# Mutating a helical minibinder against an ImmA/IrrE metallo-endopeptidase

A tyrosine projects from one helix of the target, an ImmA/IrrE family metallo-endopeptidase from Microbacteriaceae, at a site that also includes arginines and nonpolar side chains. All structures and binding outcomes described here came from computation, and none was measured.

Target sequence: MSIHGSRLDDDLLGMFSPTESRIYFDLRLTPIERRSVIAHELGHAYYGHECDNRANERQANIYAARLLIEPEAYARAEVLSSNAHDIADELGVLEILVSTYREHCLHRVGDTTYTDSRMGAGQWLHRFETAPAHA

Starting minibinder, 84 residues: NRLEMVLEMVEIAEDILEVLRRMQKKLKEELKAAKKSGDKDREKKLKKMQREAPMLISAKESALKQLKEELEEAEAEDDDDEDD

In silico complex, binder last:
């Protein structure tokens, strides 16, 4: 597998070519965009995706969020601000990865007995430290 | 100019390496989990990726080393111009 910087089409930030086993990213990306896009394309390579659809894009974003966002760093950033944009700036990632992390990574902790927005049993500390508690 | 271009190339290479090193660390954790669960197919895939990751990282590290040498050369040229 290889990673290559290139000038892509104006609306394409990155891509994964399964036939070449190669990641492309646009050379004009900012550092935040570049790290986030490369991690996203690594997600496609990790899962062996061969087509672009909503499920594959979600998996790639979940992979990127888990790769770039450490739970403790997220917890510290959320104490400073609950705004996803501010958290994304603090962590140096795209806002979509913060949103993905909140939706898919915070509540995916070991054995969960709940179907609501609360965290599973193994990660309760993260949930209470990073989000307002219920009365 | 040349100094600005080389600086950008160094930053790009450093960003790539940061992400690749995170991937390598995560592969180690995932491989341990696959071994514990006994998932042989996943273990095989992860071992392949773990074997390939150092080669990719090493290639980017070599490119970065060369870029840093070019950066030092470009900086030396600007230092000579800055006296005036």

The binder's first helix laid Ile12, Ile16, Val19, Leu20 and Met23 against the target, while its second reached target Tyr46 and Ile3. Each variant was made from, and compared with, the incumbent, the best design so far.

## L20D+L56I

L20D+L56I was predicted to be severely damaging. Binder Leu20 had packed on target Ile3, and Leu56, in the second helix, had grazed target Met1. No reliable pose remained. Placing a carboxylate against a nonpolar side chain is a plausible cause, although the mutations were not separated.

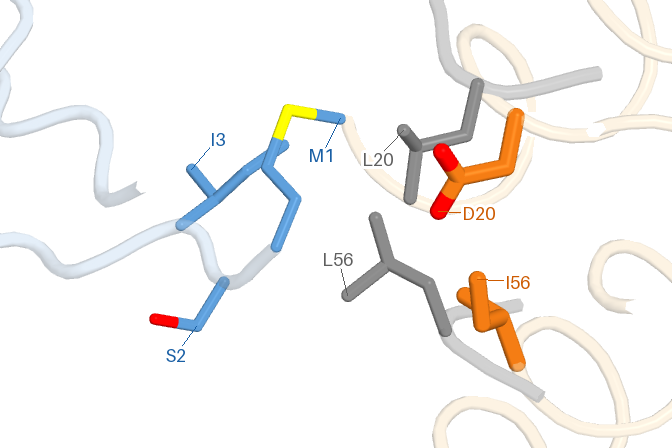
L20D+L56I overlaid on the earlier pose near target Met1, Ser2 and Ile3, with old side chains gray, new ones orange and target residues blue. The close-ups each come from a single predicted structure, whose polar contacts are dashed; the discussion ignores those that don't recur across predictions.

## L20V+L56Y

With L20V+L56Y, computed binding went down sharply, and the binder could not be placed with confidence. Valine is nonpolar but shorter than leucine, so it may have fallen short of target Ile3. The bulky tyrosine may also have interfered near target Met1.

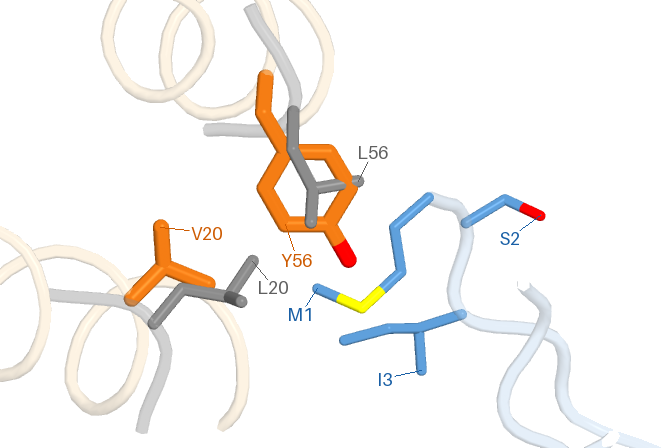
L20V+L56Y overlaid on the earlier pose near target Met1, Ser2 and Ile3.

## I16V+L20A

The pair I16V+L20A was predicted to be highly damaging, leaving the pose uncertain. Binder Ile16 had packed on target Ile3 and Phe25. Both mutations removed carbon from around target Ile3, probably leaving that patch poorly covered.

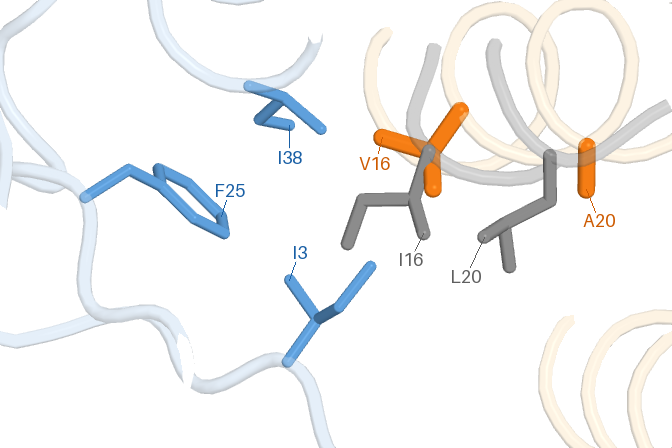
I16V+L20A overlaid on the earlier pose near target Ile3, Phe25 and Ile38.

## E11S+K26M

E11S+K26M was predicted to be advantageous and became the incumbent. Binder Ser11 hydrogen-bonded to target Arg34, which Glu11 had only brushed. Lys26 had packed on target Leu67 alone, whereas Met26 also reached Tyr63 and Arg66, a surface that may suit a long, uncharged side chain. Binder Glu8 and Glu30 gained salt bridges to target Arg34 and Arg66, respectively. Either mutation could have contributed.

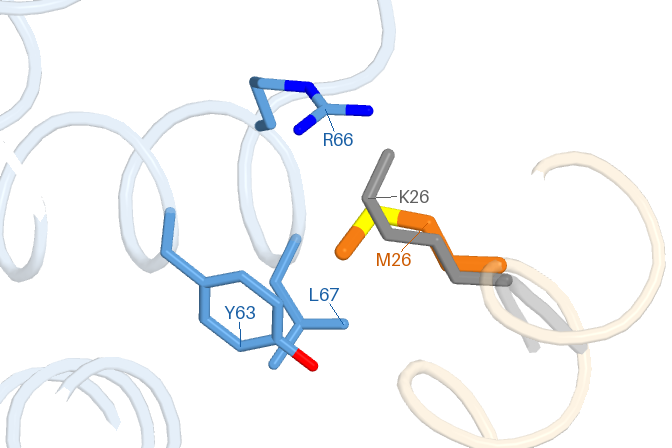
K26M beside target Tyr63, Arg66 and Leu67.

## L46W+K60R

L46W+K60R left computed binding about level, so the incumbent stayed. In the second helix, Trp46 preserved leucine's packing on target Tyr46 and added a hydrogen bond to its backbone. Arg60, like lysine, bonded to the backbone of target Ile3. The extra bond brought no evident benefit.

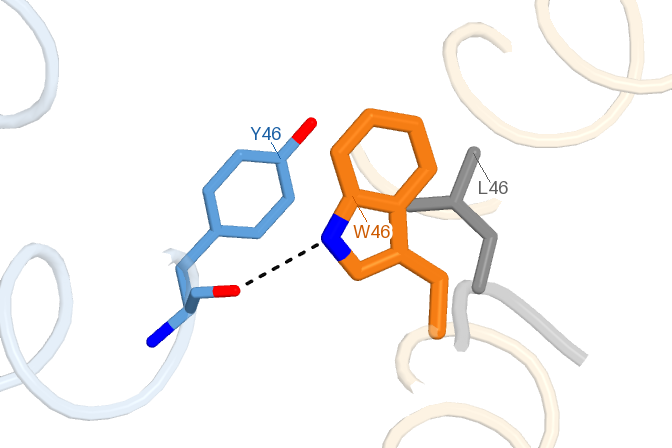
L46W beside target Tyr46.

## E18K+R22M

The model found E18K+R22M tolerated, without a gain. Binder Arg22 had packed on target Leu67 and Leu68, bonded to their backbones and formed a salt bridge with Glu70. Met22 kept only the packing, suggesting that the polar contacts were dispensable. Lys18 put a like charge near target Arg35, which Glu18 had scarcely touched.

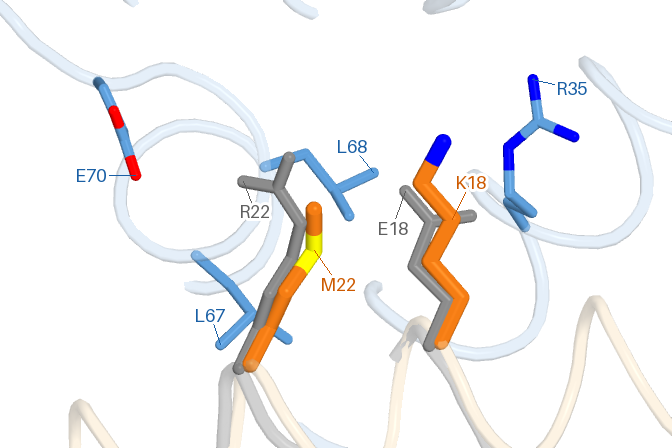
E18K+R22M beside target Arg35, Leu67, Leu68 and Glu70.

## E18K+V19I

Computed binding hardly moved with E18K+V19I. Binder Lys18 made no lasting contact. Ile19 kept valine's packing on target Arg35 and Ile38 but exchanged Ala39 for Leu67. Binder Ile16 gained target Ile38, while Arg22 lost its packing on target Leu68, so gains and losses may have cancelled.

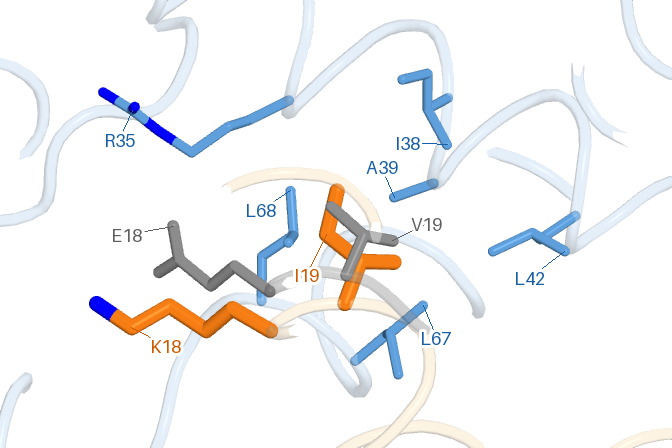
E18K+V19I among target Arg35, Ile38, Ala39, Leu42, Leu67 and Leu68.

## I12M+I16V

I12M+I16V was predicted to be tolerated but no better. Binder Met12 retained target Phe25 and Arg34 and also reached Leu27, while Val16 still packed on target Ile3 and Phe25. Since valine was acceptable here, L20A became the likelier cause of the earlier loss with I16V+L20A.

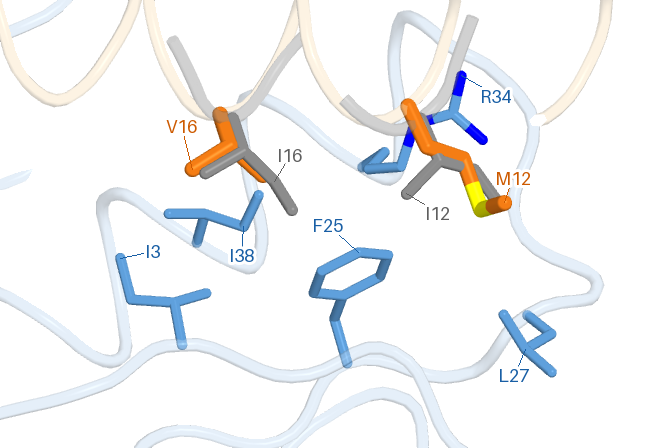
I12M+I16V beside target Ile3, Phe25, Leu27, Arg34 and Ile38.

## L20M+E30K

Computed binding went down steeply with L20M+E30K. Binder Met20 still packed on target Ile3, but Lys30 gave up glutamate's hydrogen bond to target Tyr46 and its salt bridge to Arg66. Repulsion between the lysine and that arginine is the most apparent explanation, though methionine may have shared responsibility.

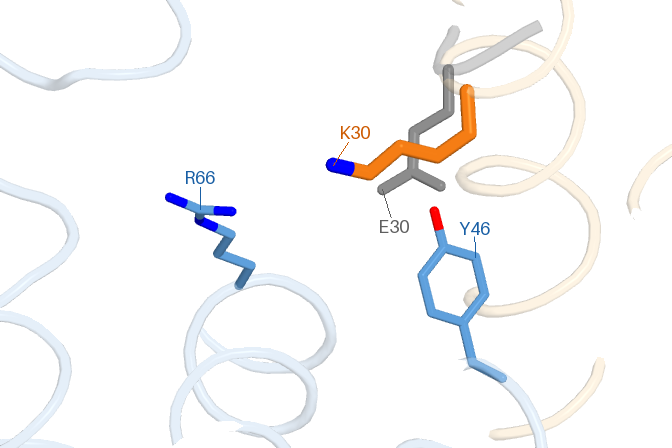
E30K beside target Tyr46 and Arg66.

## M26N+L56R

M26N+L56R was predicted to be very damaging. Short, polar Asn26 lost methionine's packing on target Tyr63 and only skimmed Arg66 and Leu67. Binder Arg56 packed on target Met1 and Ser2, which leucine had merely grazed, and bonded to the Met1 backbone. The lost contacts point toward position 26.

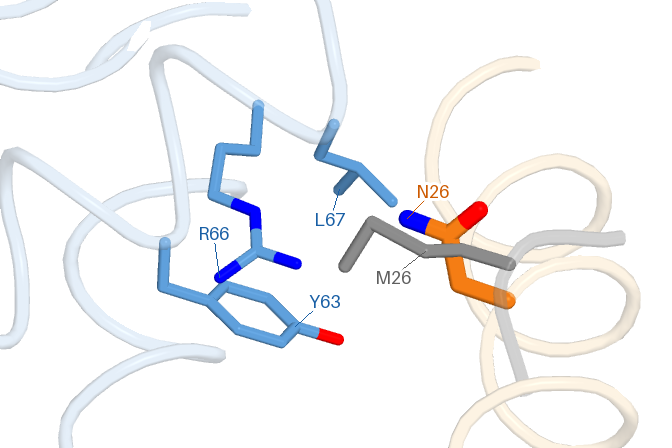
M26N beside target Tyr63, Arg66 and Leu67.

## I12D+D15F

For I12D+D15F, computed binding went down drastically, and no dependable pose emerged. Binder Ile12 had packed on target Phe25 and Arg34, and Asp15 had formed salt bridges with target Arg34 and Arg35. The mutations probably mismatched both surfaces, offering charge to an aromatic ring and a ring to two charges.

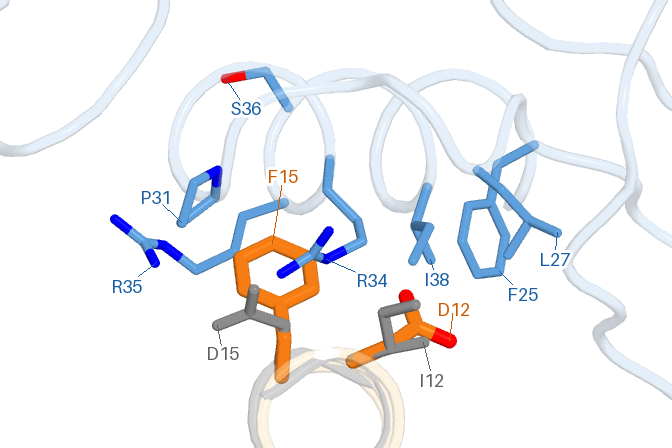
I12D+D15F overlaid on the earlier pose near target Phe25, Pro31, Arg34 and Arg35.

## I12S+R42K

I12S+R42K made little difference to computed binding. Binder Ser12 lost target Phe25 but kept Arg34, so a large nonpolar residue seemed optional there. In the second helix, Lys42 lost arginine's hydrogen bond to target Tyr46, but also its like-charge encounter with Arg66, perhaps an even trade.

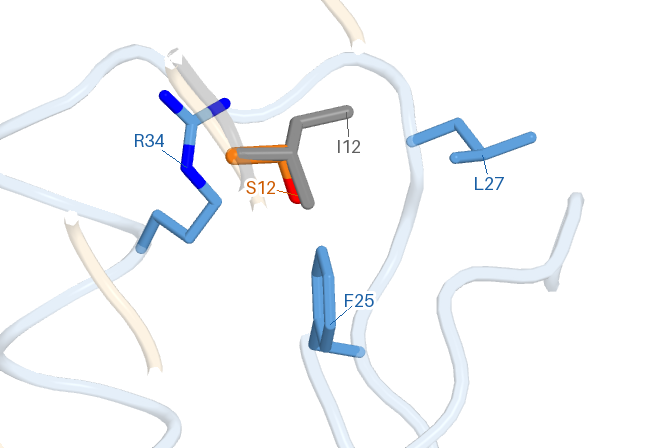
I12S beside target Phe25, Leu27 and Arg34.

## L56Y+K60I

The combination L56Y+K60I was predicted to be damaging. Binder Tyr56 packed on target Ser2, but Ile60, lacking a side-chain donor, lost lysine's hydrogen bond to the backbone of target Ile3. The salt bridges from binder Glu8 and Glu30 also disappeared. Losing the backbone anchor may have loosened the interface.

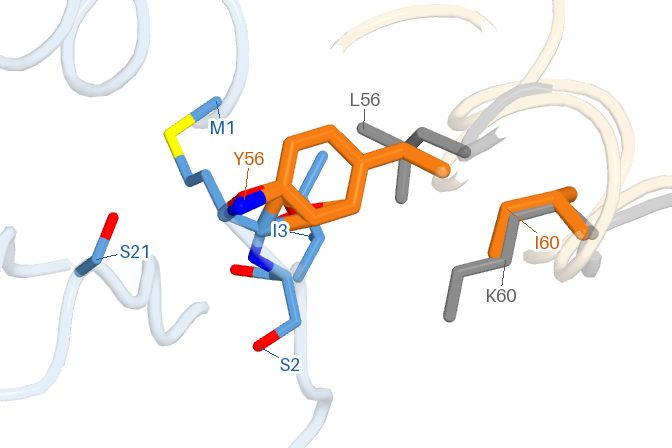
L56Y+K60I beside target Met1, Ser2, Ile3 and Ser21.

## E8L+D15F

E8L+D15F sent computed binding far down and left the binder's placement unresolved. It removed two binder carboxylates, Glu8 paired with target Arg34 and Asp15 with both Arg34 and Arg35. Both variants containing D15F had now lost the pose, implicating Asp15 without isolating it.

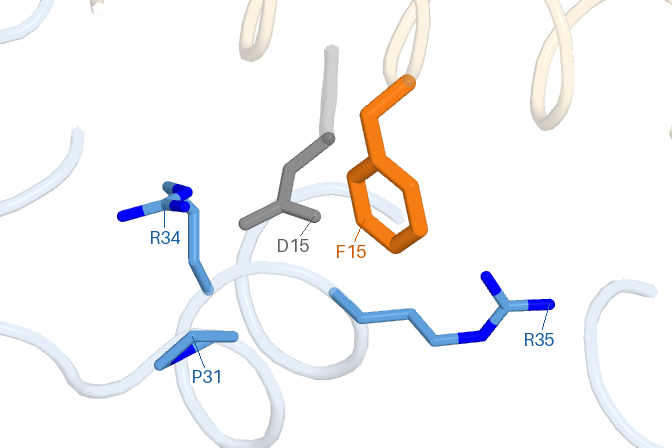
D15F overlaid on the earlier pose near target Pro31, Arg34 and Arg35.

## E18Y+L20K

Computed binding went down with E18Y+L20K. Binder Tyr18 packed on target Arg35, and Lys20 still packed on target Ile3, presumably through its methylene groups. Binder Lys25 gained a salt bridge to target Glu70, but Val19 lost target Ala39 and Arg22 lost target Leu68. A charge beside the nonpolar patch may have disturbed the helix's seating.

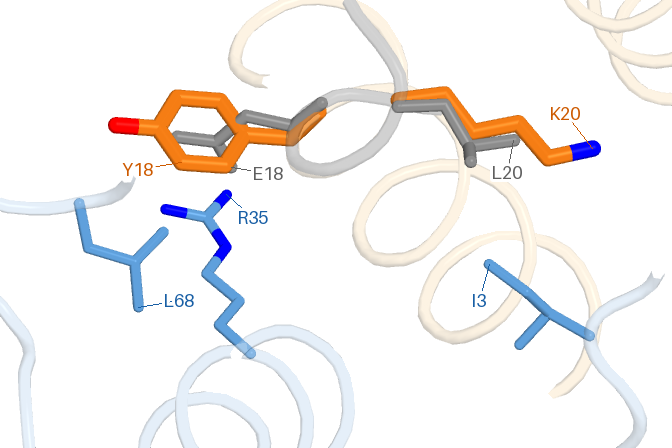
E18Y+L20K beside target Ile3, Arg35 and Leu68.

## R22I+L46Y

R22I+L46Y was predicted to be strongly damaging. Binder Ile22 lost all of arginine's polar contacts and packed only on target Leu67, whereas the tolerated methionine had also reached Leu68. The new tyrosine lost leucine's contact with target Tyr46. Size alone cannot explain that, since tryptophan had kept it.

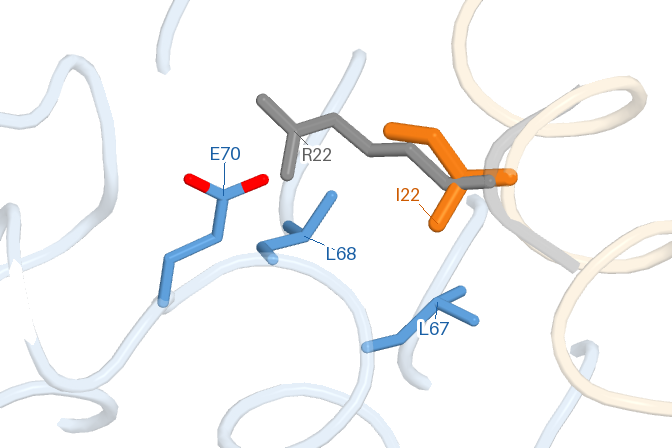
R22I beside target Leu67, Leu68 and Glu70.

## M5R+L46V

With M5R+L46V, computed binding went up, and this variant became the incumbent. Neither residue at binder position 5 made steady contact, and Val46 packed on target Tyr46 as leucine had. Binder Lys45 gained packing on target Tyr46 and Tyr47, and Met23 on target Leu67, although Ser11 and Glu30 lost their polar contacts. The smaller valine may have let the second helix settle closer, but its effect was not isolated.

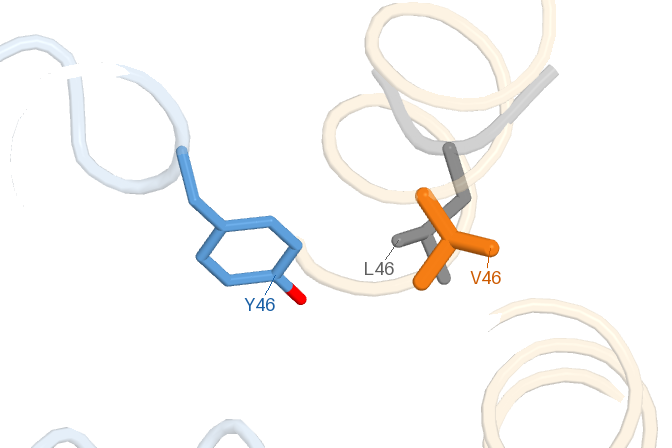
L46V beside target Tyr46.

## E8V+A53I

E8V+A53I was predicted to be tolerated, with no advantage. Binder Glu8, by now only brushing target Leu27, gave way to a valine with no steady contact. Ile53 lightly touched target Met1 and Leu42, where alanine had made no lasting contact. Binder Glu30 regained its polar contacts, while Glu52 lost a hydrogen bond to the backbone of target Met1.

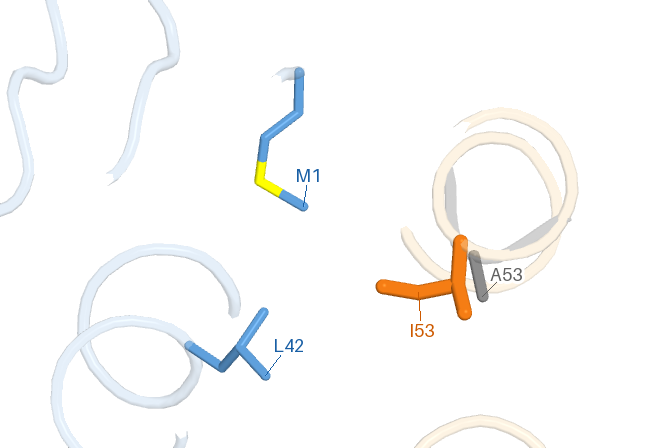
A53I beside target Met1 and Leu42.

## The final design

The best design carried M5R+E11S+K26M+L46V. Its predicted binding was far better than that of the start, and its interface was modelled with confidence.

Final sequence: NRLERVLEMVSIAEDILEVLRRMQKMLKEELKAAKKSGDKDREKKVKKMQREAPMLISAKESALKQLKEELEEAEAEDDDDEDD

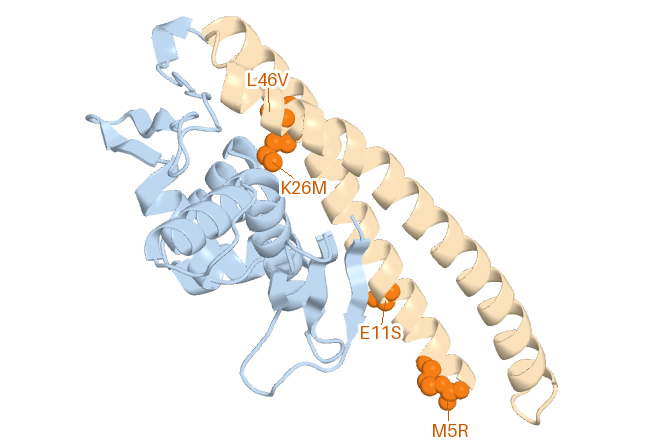
The final complex, with the target pale blue, the binder pale orange and side chains that differ from the start shown as orange spheres.

## What the target wants from a binder

The predictions favor a nonpolar stripe along the binder's first helix: isoleucine or valine at 16 and 19, leucine at 20 and methionine at 23, covering target Ile3, Phe25, Ile38 and Leu42. Every variant that replaced Leu20 fared worse, though each carried a second mutation. Beside this stripe, they favor Asp15 against target Arg34 and Arg35, a long side chain at 22 reaching target Leu67 and Leu68, and Met26 across target Tyr63, Arg66 and Leu67.

In the second helix, the model favors Lys45, Val46 and Met49 around target Tyr46, Leu56 on the target's amino terminus, and lysine or arginine at 60 to bond with the backbone of target Ile3. Binder positions 8, 12 and 18 appeared more forgiving.

Because the mutations came in pairs, the cautions are inferences. The predictions argue against shortening or charging binder position 20, replacing Asp15 with an aromatic ring, placing a short polar residue at 26, setting a positive charge at 30 beside target Arg66, and removing the donor at 60.